User: The target is a low molecular weight phosphatase family protein from Sinomonas: MDAAQPFNILVVCTGNVCRSPLAERWLQHRFDILAPGRTRVASAGTHALVGEPVAGPIAAIGLAEGVTFDGFAARQLEPQSIRAADLVLTAGREHLAEVLRAEPAALKRTFLIRELARILGDASFGAERRGVAEWRPGWKQAITRASAFRRAPSRDDEVTDPFRRGHAAYEAMASQLLPALDALQVYGERLV

My starting minibinder is: MSEEEEVEEELKDVRNLKRYLYEIIKEIPGHKGDPEFKKEFKKLKKELVKEEKDLSKELKRLLR

Here is the predicted structure of the unmutated complex.
Amino acid sequence: MDAAQPFNILVVCTGNVCRSPLAERWLQHRFDILAPGRTRVASAGTHALVGEPVAGPIAAIGLAEGVTFDGFAARQLEPQSIRAADLVLTAGREHLAEVLRAEPAALKRTFLIRELARILGDASFGAERRGVAEWRPGWKQAITRASAFRRAPSRDDEVTDPFRRGHAAYEAMASQLLPALDALQVYGERLV
Amino acid sequence: MSEEEEVEEELKDVRNLKRYLYEIIKEIPGHKGDPEFKKEFKKLKKELVKEEKDLSKELKRLLR
């Protein structure tokens, strides 16, 4: 019997203690509600604080969103993680660049988080086509189509680095990141 | 979707990817001193240029 392969998502930021762990656990939680067992979300840092837990303010934001970070430890981005991912999500242009430096072949499946969210939320993207109503093939089709909607990578699509910059920086980061993650969930609802 | 429309979309995709690649390379520090990166980037660029050329020729054929 064929078990459906999970759709593999890798989220990348710098330290792997703020932006990418929050996105990892948020998406894992919400996608498990939509399509149980059909997604595996992981995260890594381009210059990771290897072995460290998430930053304290991230744990608090996560709790408010219904997610926890039990067992989380920061890890360094490795090329094999990029190769194993069906989708790579990046917090900023520098992370996108580092992914492509390591694996140029990932170009068509690597996006800024907010870039992909904006594309998936655009009325012209979602208006016409009855896509594949299966989780993995539907996501793969969406990603292929989304690459046609891409423009140059934009500073406006970055998620700010809040690390060691106080309450206001974490709030700014959350205000950029969480709505983008919600847009991915909203799109995923169309695949179930 | 017509055959023409499919080729036009693929051509648009390849052009967007080329543009994306050229913009993001500017953000990769130290790439000029990395010979393995240069090799892989050159290969990717060459593949995209060839794909664009092939699609352009196909589109011209379909429009006649």

How does it sit on the target?

Model: The prediction finds no reliable placement for it. All structures and outcomes here are computed, and none has been measured in the lab. Each trial is compared with the reference, the best design so far. Residues numbered up to 64 are the binder's, and higher numbers are the target's.

User: E27 in the first helix and G30 in the second have no defined partners yet. Does E27T+G30S hurt binding?

Model: No, predicted binding is essentially unchanged. The binder still has no settled position, so the starting design remains the reference.

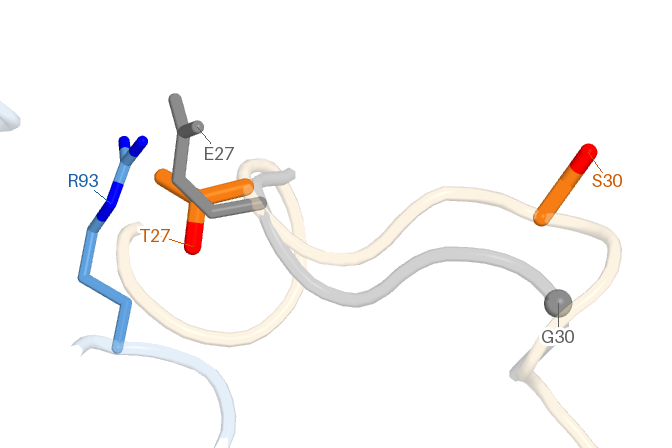
E27T+G30S near target R93, with the old binder overlaid on the new pose, old side chains in gray, new ones in orange and target residues in blue. These views use one predicted model apiece and draw its polar contacts as dashes; some don't hold up in repeat predictions, and the text doesn't count them.

User: D13 and L21, both in the first helix, also lack known partners. Is D13V+L21S harmful or helpful?

Model: Very helpful in the prediction, and it becomes the reference. The binder now docks, with V13 against target T144 and S21 grazing L107. Valine may suit T144's methyl group and avoids the cost of shielding a charge from water, though either mutation could be responsible.

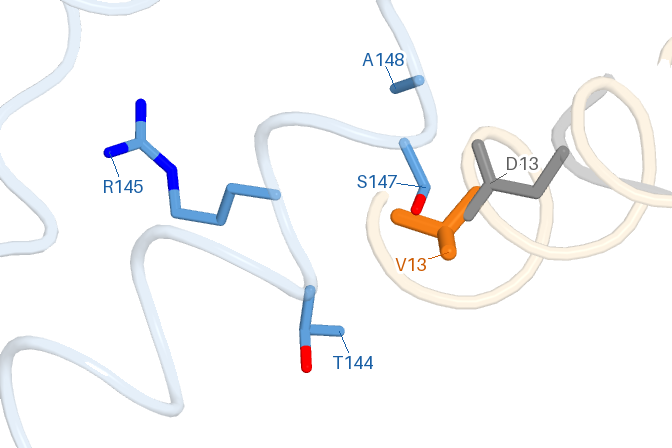
D13V beside target T144, R145, S147 and A148.

User: M1 has no lasting contact, while E23 hydrogen-bonds to the backbone of target A152. What is the impact of M1P+E23H?

Model: Predicted binding strength is about the same, and the reference stays. P1 brushes R129, and H23 rests against A152, apparently a fair exchange for the hydrogen bond.

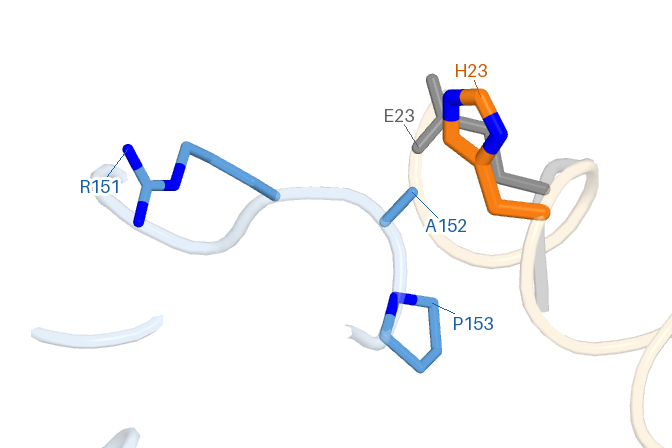
E23H beside target R151, A152 and P153.

User: E9 lies near the like-charged E128. R19 hydrogen-bonds to R150's backbone, close to the positive R151. Y20 lies against L107, R150, R151 and P153 and hydrogen-bonds to R150, and D34 forms a salt bridge with R101. True or false: E9W+R19E+Y20Q+D34Y changes binding very little.

Model: False; predicted binding deteriorates sharply, and the placement becomes uncertain. Any relief of charge repulsion seems outweighed. Losing Y20's broad contact is a plausible cause, but the mutations cannot be separated.

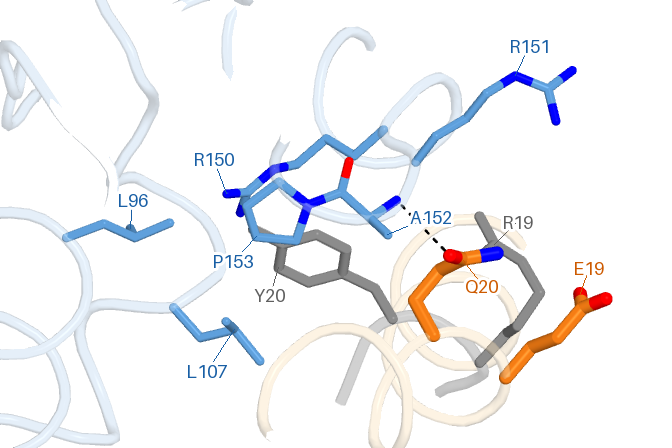
Y20Q and R19E with target L107 and the R150 to P153 loop.

User: E27 lightly touches R93, A97 and P153, and G30 grazes R101. What would you anticipate from E27K+G30S?

Model: A large predicted decline. K27 only brushes A152 and P153, S30 finds no steady partner, and the binder's P29 loses its backbone hydrogen bond to R101. A lysine may be unwelcome so near the positive R93.

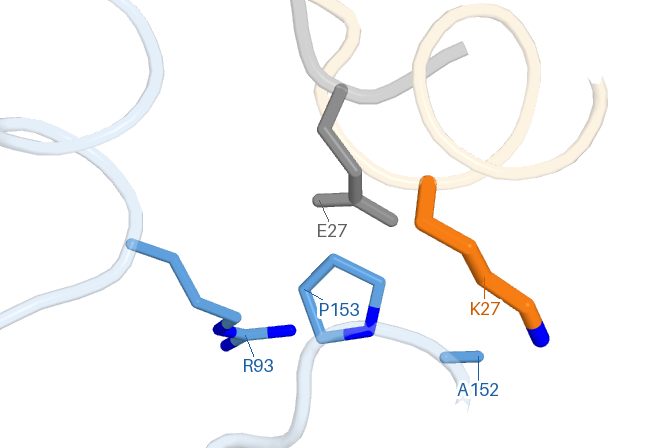
E27K near target R93, A152 and P153.

User: Y20 sits between L107 and the R150 loop, and F37, in the third helix, leans on R101 and P104. I'm worried Y20Q+F37W might wreck binding. Should I be?

Model: Yes, binding is predicted to worsen greatly, with no dependable pose left. Glutamine can hydrogen-bond but lacks tyrosine's flat ring, and tryptophan may crowd the target's helix. Y20Q has now accompanied both losses of the pose, though never alone.

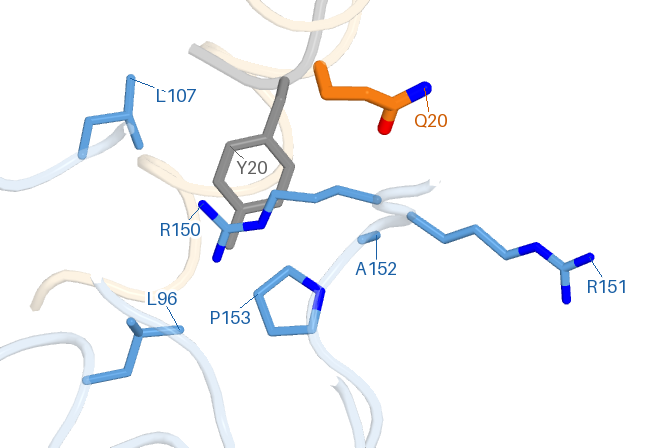
Y20Q with target L96, L107, R150, R151, A152 and P153.

User: E9 is near E128, V13 touches T144, I24 nestles against L96, L100 and P153, and E40 meets P104. Does E9D+V13A+I24N+E40G hurt binding?

Model: Yes, it is predicted to hurt badly, and the binder shifts. D9 meets R145, A13 touches T144 and S147, N24 moves to A152, and G40 hardly reaches P104. Despite new contacts elsewhere, the hydrogen bonds from R19 and P29 disappear. Polar asparagine probably suits the leucine patch poorly, and glycine may loosen the third helix.

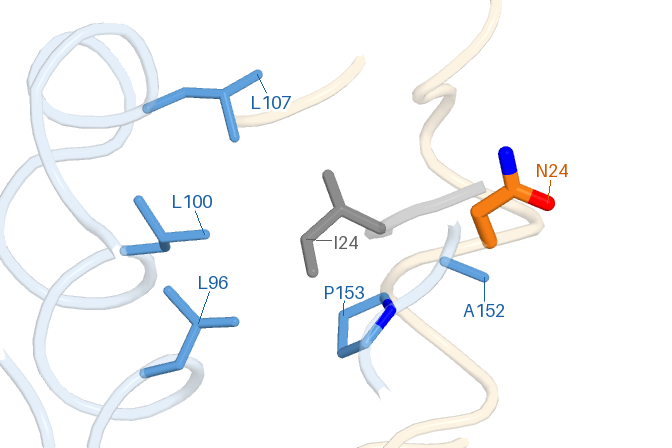
I24N with target L96, L100, L107, A152 and P153.

User: F37 contacts R101 and P104, and L44 contacts L107. Is F37Y+L44M harmful or helpful?

Model: Very harmful in the prediction, which can no longer place the binder reliably. Both substitutions are conservative, so the fit may be tight, with little room for an added hydroxyl or a reshaped side chain. No contacts are available to confirm that.

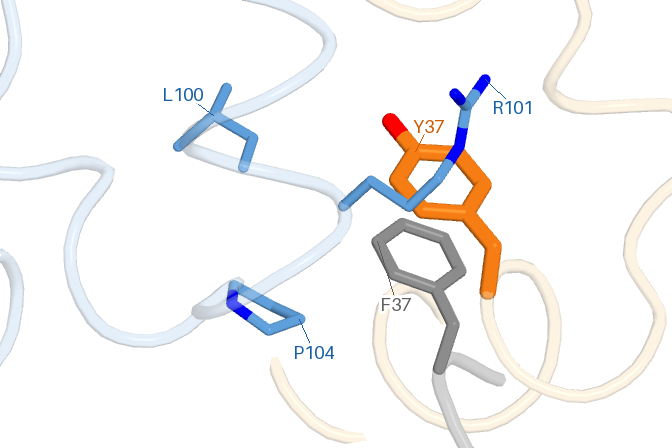
F37Y near target L100, R101 and P104.

User: E5 has no steady partner, and V13 sits on T144. What is the impact of E5Y+V13W?

Model: Predicted binding strength decreases greatly. Y5 skims E128 and R130, W13 lies on R145 and A148 instead of T144, and Y20 loses its hydrogen bond to R150. The large ring may nudge the first helix out of position.

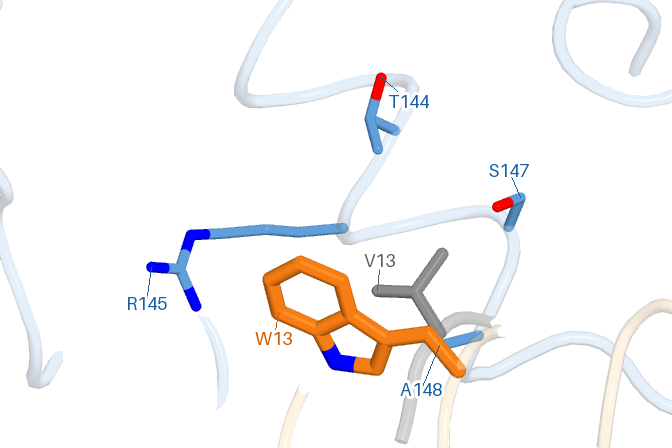
V13W beside target T144, R145, S147 and A148.

User: E5 is free, L17 lies against K108 and S147, G30 grazes R101, and E40 touches P104. True or false: E5N+L17Q+G30W+E40P changes binding very little.

Model: False; modelled binding deteriorates severely. Q17 touches L107 and K108 and gains a hydrogen bond to S147, but N5 and W30 have no steady partners, and P40 only skims R101 and P104. I28 and P29 both let go of R101. Proline within a helix is a likely culprit, since it interrupts backbone hydrogen bonding.

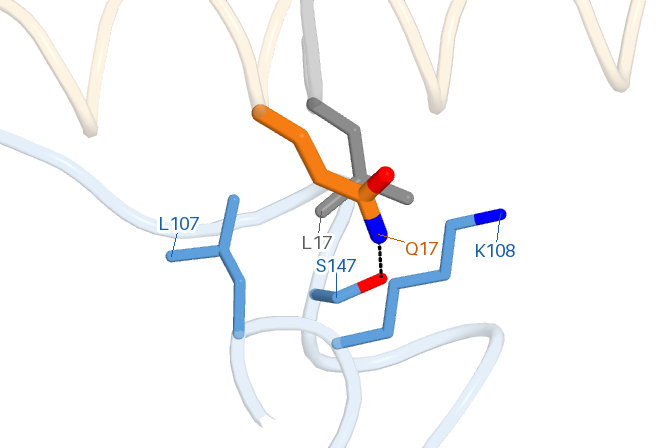
L17Q with target L107, K108 and S147.

User: E23 bonds to A152's backbone, I28 in the loop touches A97 and R101, and G30 and H31 just reach R101. What would you anticipate from E23H+I28F+G30S+H31L?

Model: A clear predicted improvement, making this the new reference. F28 spreads across R93, L96, A97 and P153, and H23 rests on A152. S30 hydrogen-bonds to R101, replacing P29's bond, while L31 lies against that arginine. E27 gains a salt bridge with R93, F37 moves from R101 to L100, and F41 reaches L107. Fuller cover of the nonpolar patch probably helps, though no mutation is isolated. E23H made little difference earlier, which points toward the others.

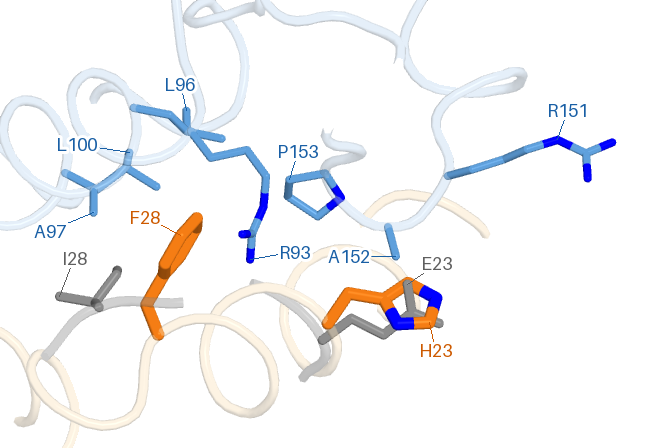
I28F and E23H with target R93, L96, A97, L100, A152 and P153.

User: S2 is free, I24 now contacts L100 and L107, and S30 and L31 hold R101. I'm worried S2D+I24V+S30I+L31R might wreck binding. Should I be?

Model: Yes, binding is predicted to worsen a great deal. D2 stays free, V24 keeps only L100, I30 cannot make serine's hydrogen bond, and R31 scarcely meets R101, which may repel it. The E27 salt bridge and F41's contact with L107 also go, suggesting that the whole patch loosens.

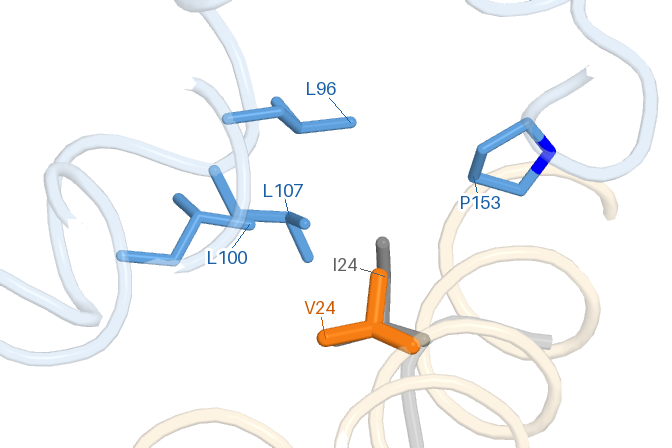
I24V with target L96, L100, L107 and P153.

User: E9 now has no steady partner, and E27 pairs with R93. Does E9D+E27T hurt binding?

Model: No, predicted binding is essentially unchanged, and the reference stays. D9 remains free, while T27 sits against R93 and P153. The salt bridge appears dispensable, perhaps because close packing compensates.

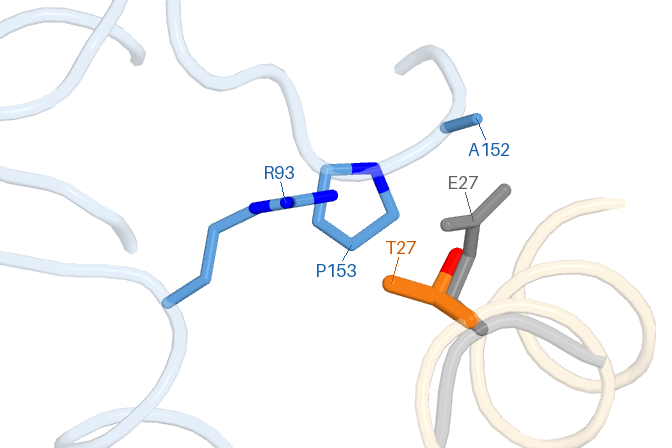
E27T near target R93, A152 and P153.

User: S21 grazes L107, H23 rests on A152, E27 pairs with R93, and L44 touches L107. Is S21R+H23F+E27Y+L44Y harmful or helpful?

Model: Harmful in the prediction, though less so than the earlier losses. R21 still grazes L107, F23 keeps A152, and Y27 leaves R93 for A152. Y44 touches L107 and K108, while the binder's E51 loses its salt bridge with K108. The tyrosine may be intruding on that pair.

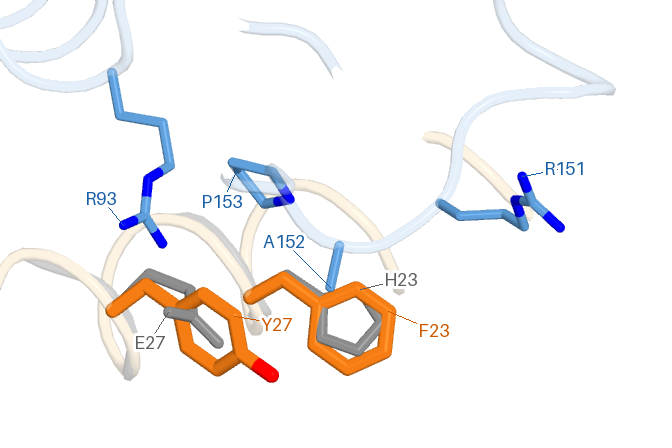
H23F and E27Y with target R93, R151, A152 and P153.

User: M1 lies against R130, and S56 has no lasting contact. What is the impact of M1P+S56E?

Model: Predicted binding strength is about the same, so the reference stands. P1 only brushes R130, and E56 stays off the target. Both positions seem peripheral.

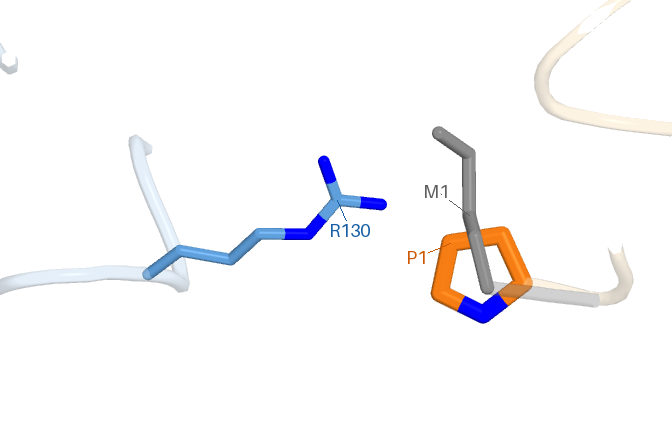
M1P near target R130.

User: S2 is free, and V13 sits on T144. True or false: S2W+V13K changes binding very little.

Model: False; computed binding deteriorates sharply. W2 finds no partner, and K13 stretches over T144, R145 and A148. N16 loses its hydrogen bond to A148's backbone, and E51 its salt bridge. A long, positive side chain beside R145 is the likelier problem, even though it touches more of the target.

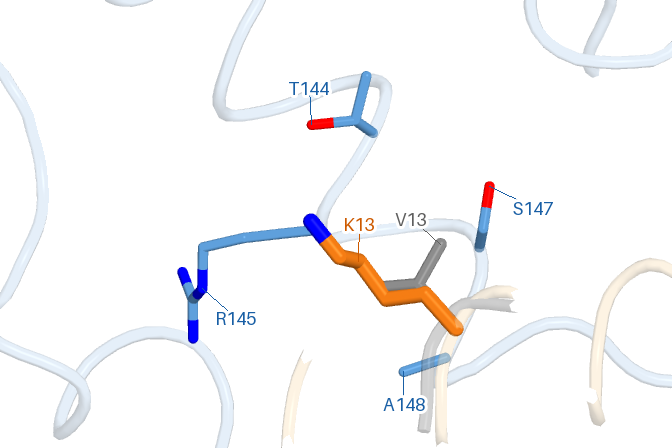
V13K beside target T144, R145, S147 and A148.

User: S2 makes no contact, and E6 forms a salt bridge with R130. What would you anticipate from S2G+E6D?

Model: Essentially no predicted change, and the reference is kept. G2 is free and the shorter D6 no longer holds R130, while E9 settles against R145. This salt bridge at the edge probably contributes little.

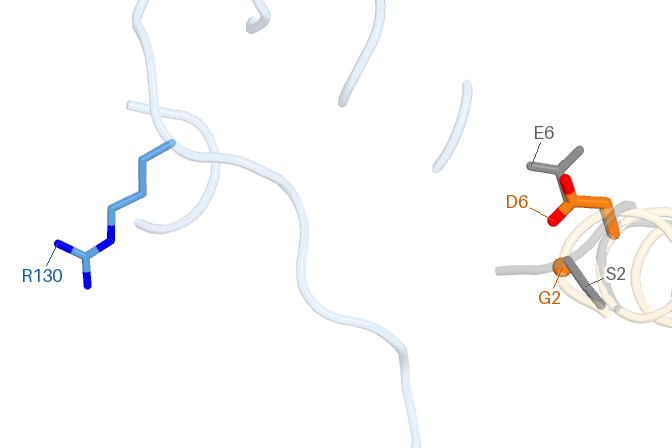
E6D and S2G near target R130.

User: V13 touches T144, F37 covers L100 and P104, E40 meets P104, and E51 pairs with K108. I'm worried V13A+F37L+E40S+E51A might wreck binding. Should I be?

Model: Yes, binding is predicted to worsen greatly. A13 slides to S147 and A148, L37 moves to R101, S40 hardly reaches P104, and A51 has no partner. Some contacts form elsewhere, but Y20 loses L107 and F28 loses L96. Shrinking these side chains together probably leaves the interface underfilled.

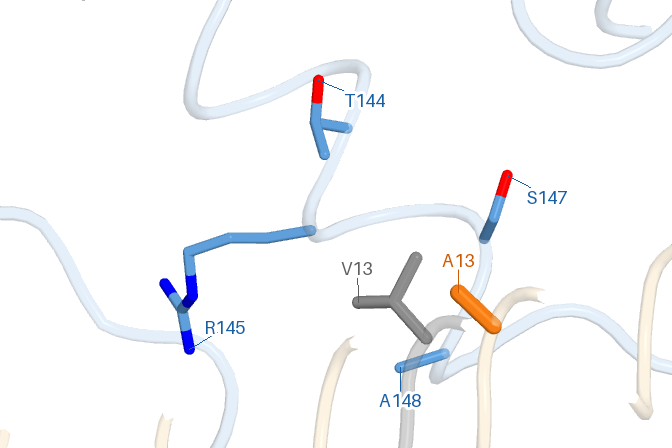
V13A beside target T144, R145, S147 and A148.

User: Which design is best overall?

Model: The one carrying D13V+L21S and E23H+I28F+G30S+H31L, which has a confidently modelled interface and far better predicted binding than the start: MSEEEEVEEELKVVRNLKRYSYHIIKEFPSLKGDPEFKKEFKKLKKELVKEEKDLSKELKRLLR

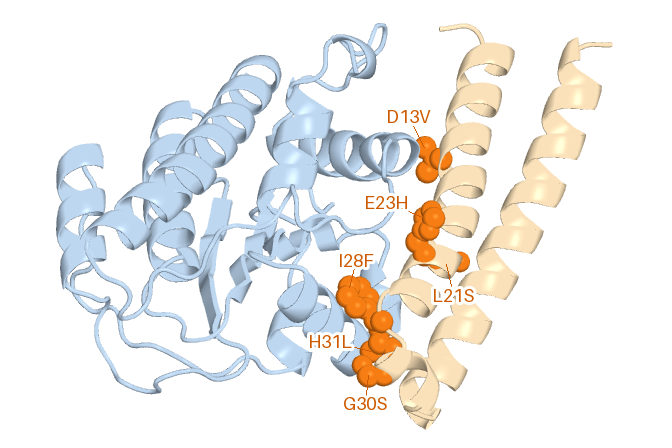
The final complex, with the target pale blue, the binder pale orange and side chains that differ from the start as orange spheres.

User: What does this target want from a binder?

Model: The predictions favor nonpolar cover for target L96, L100, P104, L107 and P153, supplied by binder Y20, I24, F28, F37, F41 and L44. They favor a compact nonpolar residue at 13, against T144: designs with alanine, tryptophan or lysine there all fall behind valine. L17 adds contact with K108 and S147.

Around that core, N16, R19 and Y20 hydrogen-bond to the target's S147 to R150 stretch, S30 and L31 hold R101, and E51 pairs with K108. The binder's first two residues and position 56 look tolerant, and the salt bridges from E6 and E27 seem optional.

The predictions argue against replacing Y20 or F37, putting a smaller or polar residue at 24, placing positive charges near the target's arginines at 13, 27 or 31, and putting glycine or proline at 40. All of these are inferences from mutations made in groups.